Recognition of an Asp23/Gls24 family protein by a minibinder

The target is an Asp23/Gls24 family envelope stress response protein from Bacillota, possibly a single domain of it.

Target sequence: MTIKYVNNLGKVTIDDSLITNIAVASVMQSYGVVGLASQSAKDGIYELLGVNNMQKGVQVRRLDNGTISINISLFLKYGVRIPVVCQNIIENVKYNVEKSLKVRVAEVNIFVQGINK

Starting binder sequence: DDEYNEFLKSEEAKKFLKALPEMFEKMLKKLKEEAEDDEEGREIYKNVKDFYDNVILPMLKKWQEQ

Predicted complex (target, then binder):
């Protein structure tokens, strides 16, 4: 998905990777996060994504009303208060993406794919 | 249990610390080129640069000091 705006010279297209990379950075700075996870299980196991593949843990969709939906798959540290940590991640991701890119984020959905000791 | 701290010491974390600045620098360059003659585009560039300078770089420096 591409963020677009129009100027006097025509359309300007912002690469979807901007949204994804800001989201990745926001997740990885959040307390309690072990890392990003694959969005689907292979052989019943969700994978901890390596640094070159972290973008694969974030899915961005444009909604019909022009806002953005962000889905994030991740692993959390054992012992954290999951609802509190997830709410903080949602707020952090939404704030950073909206502030940086001047877009509206309708939802951030967190998929906790596992808990690591 | 310090799984988060062990990740920060791992080889994967070292690769992350090198790759993240490179990814953002490429994004900033592309954004600057695409938004050069447009006020809204320049504001977006400024905001992404501020995020990089005030959020990403301090986080990386803190991680490197461990």

The site centers on a target helix that presents Leu18, Asn21, Ile22, Ala25, Met28 and Gln29. It is flanked by the target's Gly50, Val51 and Met54 and by its stretch from Asn96 to Lys102. The binder, 66 residues long, lays two helices against this surface. All structures and binding effects described here are computed, and would need confirming by experiment.

Each candidate is built from the best design so far and compared with it. Replaced residues always belong to the binder.

1. The first candidate changes Tyr4 to Met, Leu31 to Lys and Glu34 to Asp. Leu31, in the first helix, rests on target Leu18, while Tyr4 grazes target Met28 and Glu34 grazes target Thr13 and Ile14. The candidate ranks worse and is set aside. It has no reliable modelled pose, so contacts cannot explain the result, although a charge beside nonpolar Leu18 is a plausible liability.

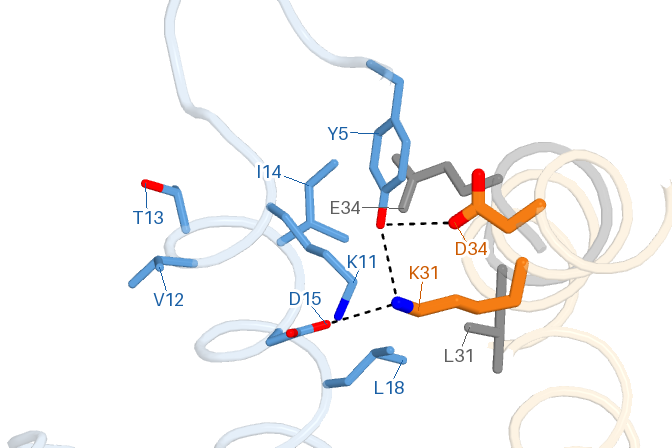
Leu31 to Lys and Glu34 to Asp near target Thr13, Ile14 and Leu18, with old side chains gray, new ones orange and target residues blue. Dashes in these pictures mark polar contacts in a single prediction; the discussion ignores those that don't recur across predictions.

2. In the second helix, Ile44 goes to Tyr, Phe51 to Thr and Ile56 to Phe. Ile44 lies against target Tyr5, Ile14, Leu101 and Lys102; Phe51 covers target Ile22, Ala25 and Asn96; Ile56 just reaches Ala25. The calculation disfavors the set, and the binder cannot be placed with confidence. Crowding at position 44 or 56, or lost nonpolar surface at 51, could be responsible.

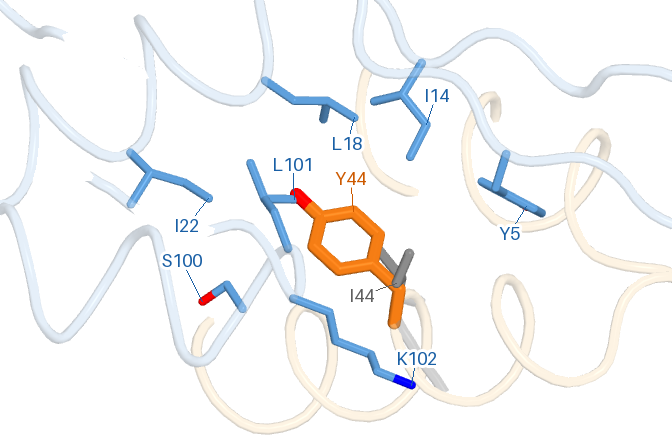
Ile44 to Tyr, laid onto the earlier design's pose, among target Tyr5, Ile14, Leu101 and Lys102.

3. Ala19 to Val enlarges a first-helix residue that brushes target Val51. The replacement is predicted to be harmless but no improvement, and is not kept. Valine fits more closely against Val51, yet this small addition of nonpolar contact apparently counts for little.

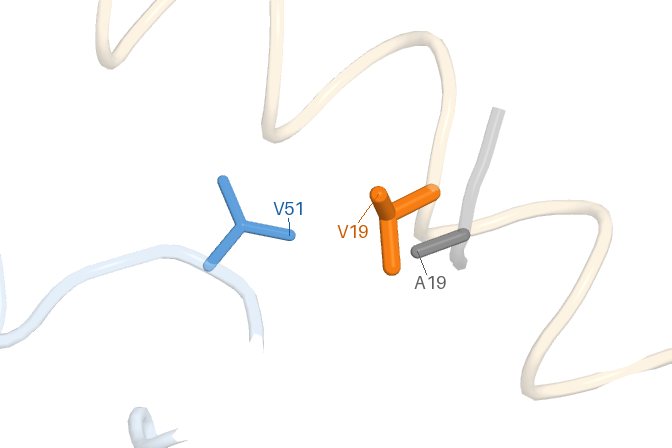
Ala19 to Val beside target Val51.

4. Leu8 to Pro, in the opening loop, accompanies Phe16 to Ile and Met23 to Arg in the first helix. Leu8 has no lasting partner, Phe16 touches target Met28, Val51 and Met54, and Met23 touches target Asn21. This candidate is far superior by the score and becomes the best design so far. In a shifted pose, Pro8 meets target Lys77, and Ile16 adds target Gly50 to the partners of Phe16. Arg23 hydrogen-bonds to the Val51 backbone and lies along Met54, while binder Lys9 gains hydrogen bonds to the target backbone at Met28, Ser30 and Val33. Proline may steady the loop, and arginine offers both a nonpolar stem and a hydrogen-bonding tip, but their effects cannot be separated.

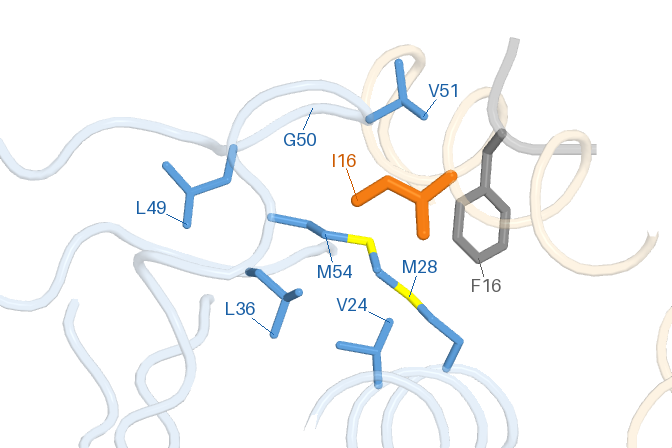
Phe16 to Ile among target Met28, Gly50, Val51 and Met54.

5. The first helix receives Leu17 to Phe, Lys26 to Arg and Lys30 to Asn. Leu17 contacts target Met28, Lys30 now contacts target Ile3, and Lys26 is free of the target. The result is inferior by the score. Phe17 still meets Met28, but neither Arg26 nor Asn30 holds a partner. The binder moves, gaining contacts with target Val51 and Lys102 while its Lys9 loses the hydrogen bonds to the target backbone, a loss that may outweigh the gains.

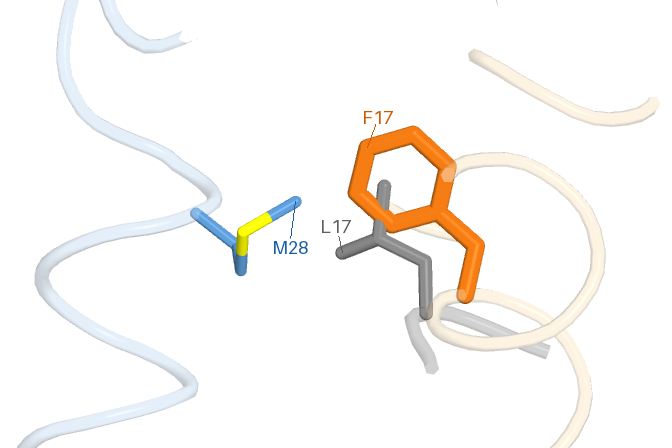
Leu17 to Phe beside target Met28.

6. This candidate combines Arg23 to Gly, Phe24 to Ala and Ile44 to Val. Arg23 engages target Val51 and Met54, Phe24 covers target Asn21, Ile22 and Ala25, and Ile44 meets target Tyr5, Leu101 and Lys102. It is expected to be a much weaker binder, and no dependable pose emerges. Shortening all three side chains probably removes too much contact surface, and glycine may also loosen the helix.

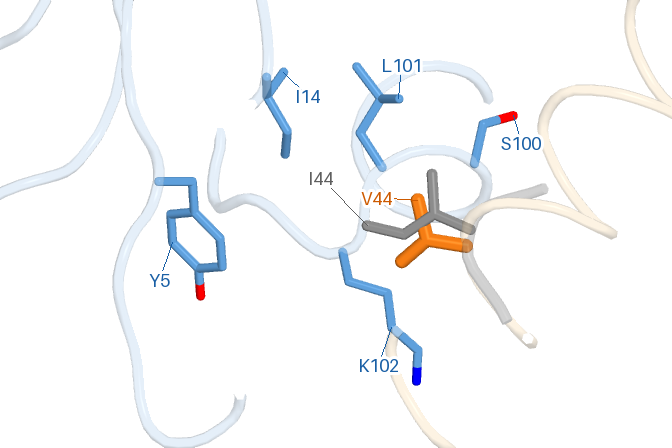
Ile44 to Val near target Tyr5, Leu101 and Lys102.

7. Leu20 to Lys alters a first-helix residue seated on target Ala25. The replacement is predicted to be very harmful. Lys20 only skims target Val51, and the pose changes: binder Ala19 gains Val51, but Pro8 leaves target Lys77 and Lys9 loses its bonds to target Met28 and Ser30. The likely cause is that the methyl group of Ala25 offers nothing to compensate for burying a charge.

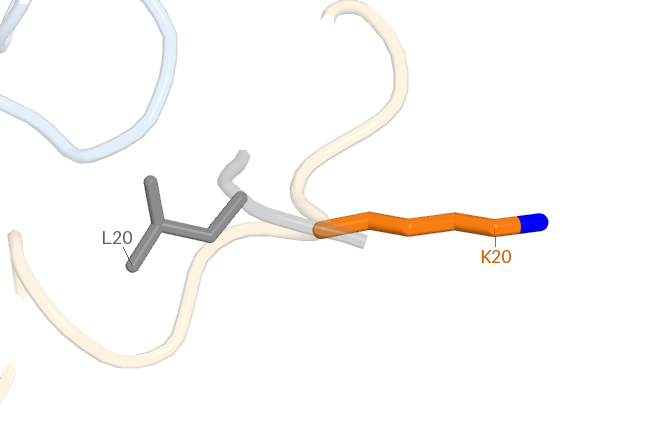
Leu20 to Lys, with the old binder laid onto the new pose and no target residue near enough to draw.

8. Ile56 to Val removes one carbon from a second-helix residue that also rests on target Ala25. The calculation favors it, and it is carried forward. Val56 now scarcely reaches Ala25, binder Ala19 settles against target Val51, and binder Lys9 gives up its bond to target Ser30. The contacts do not clearly explain the gain; perhaps the smaller side chain lets the helices seat more easily.

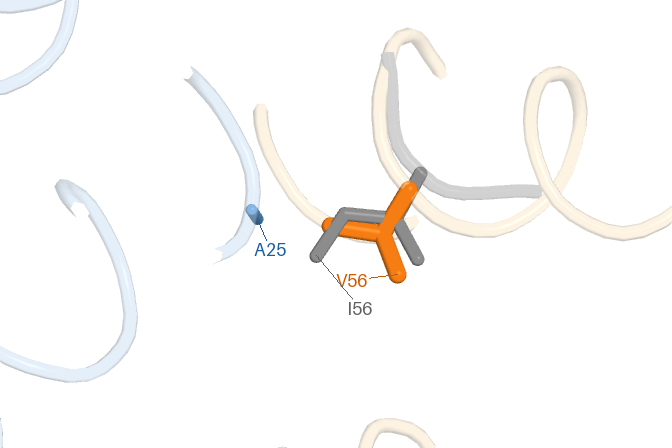
Ile56 to Val beside target Ala25.

9. Asp38 to Ser falls in the loop between the helices, where the aspartate has no persistent target contact. The score is essentially unchanged, and Asp38 stays. Serine makes only glancing contact with target Leu9, Lys11 and Val12, presumably too little to matter.

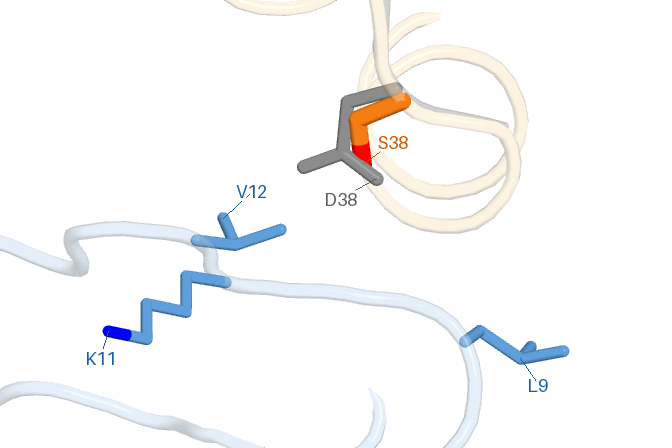
Asp38 to Ser near target Leu9, Lys11 and Val12.

10. Next come Tyr4 to Asp, Glu12 to Arg and Met27 to Gln. Tyr4, in the opening loop, touches target Gln29; in the first helix, Glu12 touches target Leu48 and Leu49, and Met27 target Leu18 and Asn21. The candidate ranks about level and is not adopted. Arg12 hydrogen-bonds to the Leu48 backbone, and Gln27 to target Ser17 and Asn21, but Asp4 has no partner and binder Phe24 leaves target Ala25. New hydrogen bonds displace bonds to water, which may be why they bring no net benefit here.

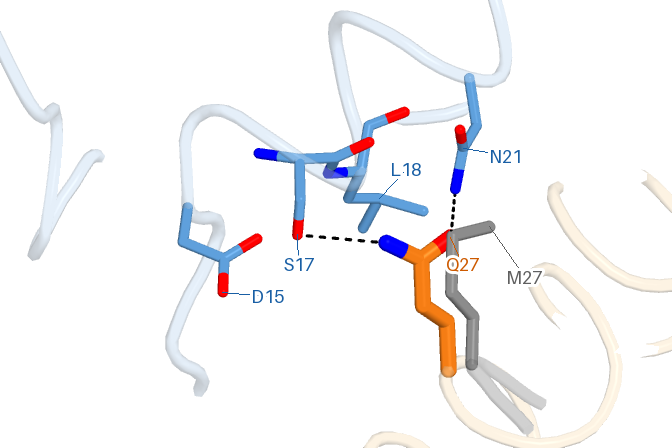
Met27 to Gln among target Asp15, Ser17, Leu18 and Asn21.

11. Glu3 to Leu and Lys9 to Tyr, in the opening loop, join Glu33 to Lys in the first helix. Only Lys9 engages the target, lying on Met28 and bonding to the backbone of Met28 and Val33. The candidate is expected to be a stronger binder and becomes the best design so far. Tyr9 keeps both interactions with Met28, and Lys33 remains free. The backbone of binder Asp2 and Leu3 now hydrogen-bonds to target Lys77, Pro8 reaches target Gly32, and Asp38 bonds to target Asn7. A better anchored opening loop is a reasonable explanation, though no single replacement can be credited.

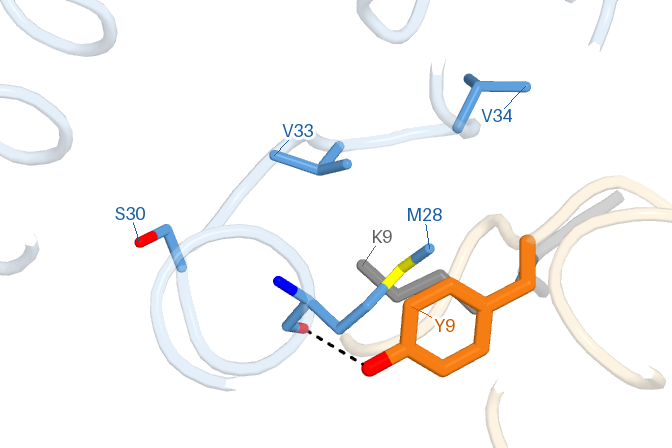
Lys9 to Tyr near target Met28, Ser30, Val33 and Val34.

12. Val55 to Ile enlarges a second-helix residue at the fringe of target Gln29. The calculation is indifferent, so valine remains. Isoleucine makes fuller contact with Gln29 while binder Asp38 loses its bond to target Asn7; the effects may cancel, or both may be minor.

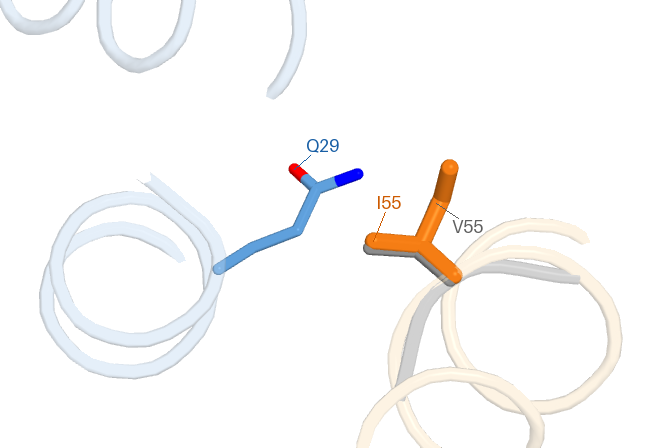
Val55 to Ile beside target Gln29.

13. Asp38 to Ile, Glu40 to Gln and Phe51 to Tyr are tried together. Asp38 bonds to target Asn7, Glu40 forms a salt bridge with target Lys102, and Phe51 covers target Ile22, Ala25 and Asn96. The calculation strongly disfavors the combination. Ile38 lies on target residues 10 to 12, and Gln40 trades the salt bridge for contact with target Tyr5. Tyr51 leaves Ile22 and hydrogen-bonds to target Ser26 and Gln29, while the opening loop loses part of its hold on target Lys77. The added hydroxyl may draw the ring off its nonpolar seat, though the lost charge pair could matter as much.

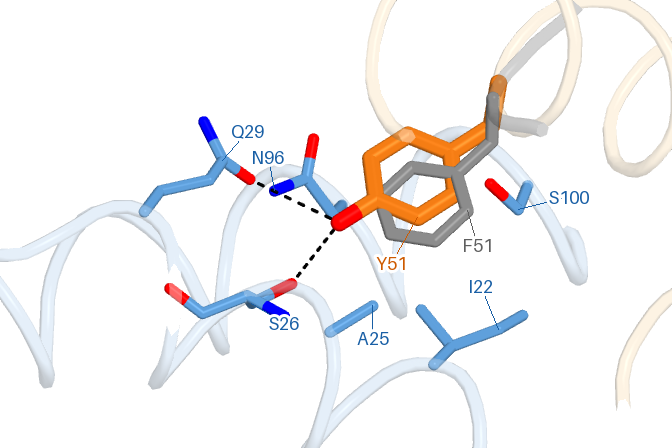
Phe51 to Tyr among target Ile22, Ala25, Ser26, Gln29 and Asn96.

14. Glu25 to Arg is combined with Asp38 to Ser and Val55 to Ile. Glu25, in the first helix, has no regular partner, Asp38 bonds to target Asn7, and Val55 grazes target Gln29. The set is predicted to be neutral and is not retained. Arg25 stays clear of the target, Ser38 brushes it, and Ile55 meets Gln29. Binder Met59 gains target Ala25 as binder Ile16 and Leu17 lose target Met28, which suggests an even exchange.

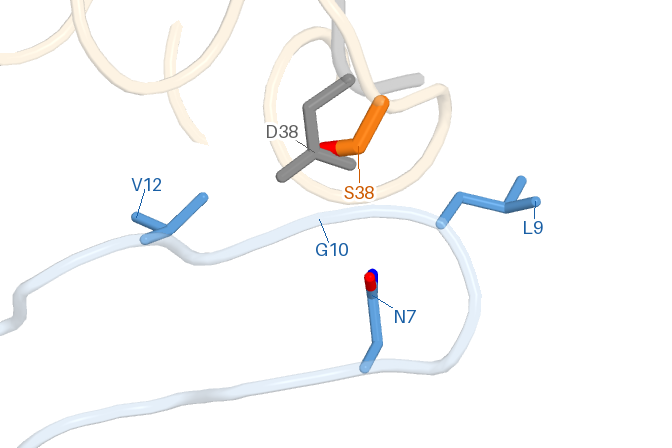
Asp38 to Ser near target Asn7, Leu9, Gly10 and Val12.

15. Here the replacements are Pro8 to Leu, Arg23 to Met and Asn47 to Asp. Pro8 rests on target Gly32 and Lys77, and Arg23 holds target Val51 and Met54. Asn47, in the second helix, bonds to the backbone of target Lys99 and touches Ser100. The candidate ranks far worse. Leu8 makes only faint contacts, and Met23 and Asp47 keep their packing partners but lose the hydrogen bonds to the target backbone. A new salt bridge from Asp47 to target Lys102 seems insufficient compensation.

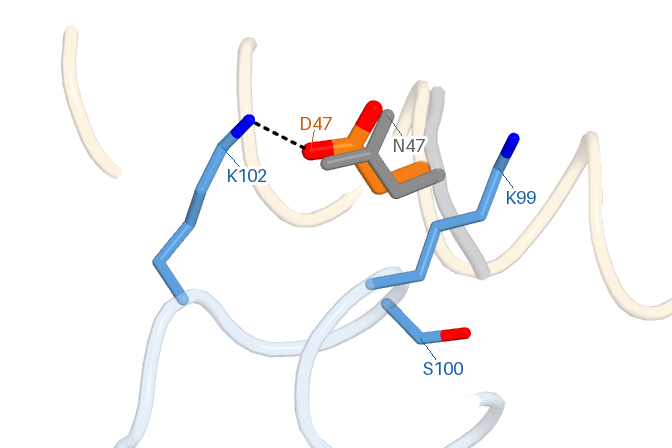
Asn47 to Asp near target Lys99, Ser100 and Lys102.

16. Tyr9 to Phe, Arg23 to Asp and Asn47 to Thr alter residues that hydrogen-bond to the target backbone at Met28, Val51 and Lys99, respectively. By the score, this candidate is far inferior. Phe9 touches Met28 without the bond, Asp23 hardly reaches the target, and Thr47 bonds instead to the backbone of target Ser100. Binder Phe7 takes over from Pro8 at target Gly32 and Lys77. Loss of the original hydrogen bonds is a likely cause, although the share of each is unknown.

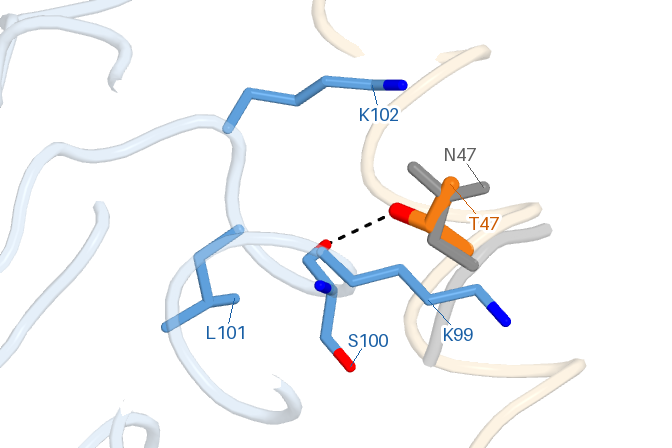
Asn47 to Thr near target Lys99, Ser100, Leu101 and Lys102.

The best design overall is candidate 11, which ranks far better than the start and has a confidently predicted interface. It carries Glu3 to Leu, Leu8 to Pro, Lys9 to Tyr, Phe16 to Ile, Met23 to Arg, Glu33 to Lys and Ile56 to Val.

Final binder sequence: DDLYNEFPYSEEAKKILKALPERFEKMLKKLKKEAEDDEEGREIYKNVKDFYDNVVLPMLKKWQEQ

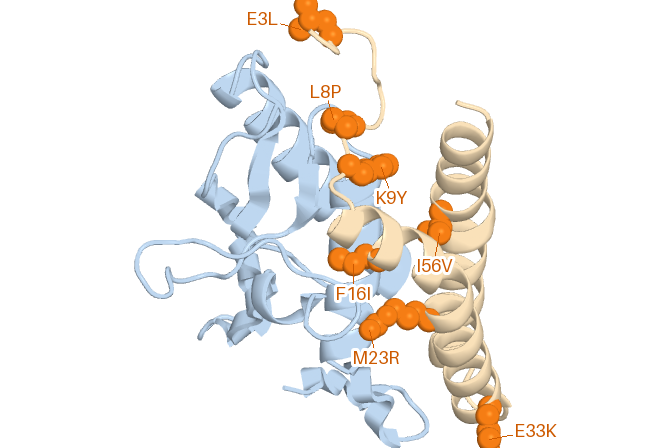
The whole final complex, with the target pale blue, the binder pale orange and side chains that differ from the start as orange spheres.

The predictions favor a binder that covers the target's central helix with nonpolar side chains. Binder Ile16, Leu17 and Met59 surround target Met28; Leu20, Phe24 and Phe51 cover the patch around target Ala25; and Met27 and Leu31 rest on target Leu18. Single replacements give the clearest evidence, favoring leucine over lysine at position 20 and valine over isoleucine at 56.

Around this core, the predictions favor side chains that donate hydrogen bonds to the target backbone, as binder Tyr9, Arg23 and Asn47 do. The preferred design also holds a proline-containing loop against target Lys77 and places acidic Glu40 and Glu43 beside target Lys102. These features are inferred from modelled contacts and combined replacements, so their individual worth is less certain.

The calculations argue against putting charge into the nonpolar face, shortening several of its side chains at once, or giving up Arg23, whose removal always accompanies a large predicted loss. Slightly more bulk at binder positions 19 and 55, or serine at 38, brings no predicted benefit.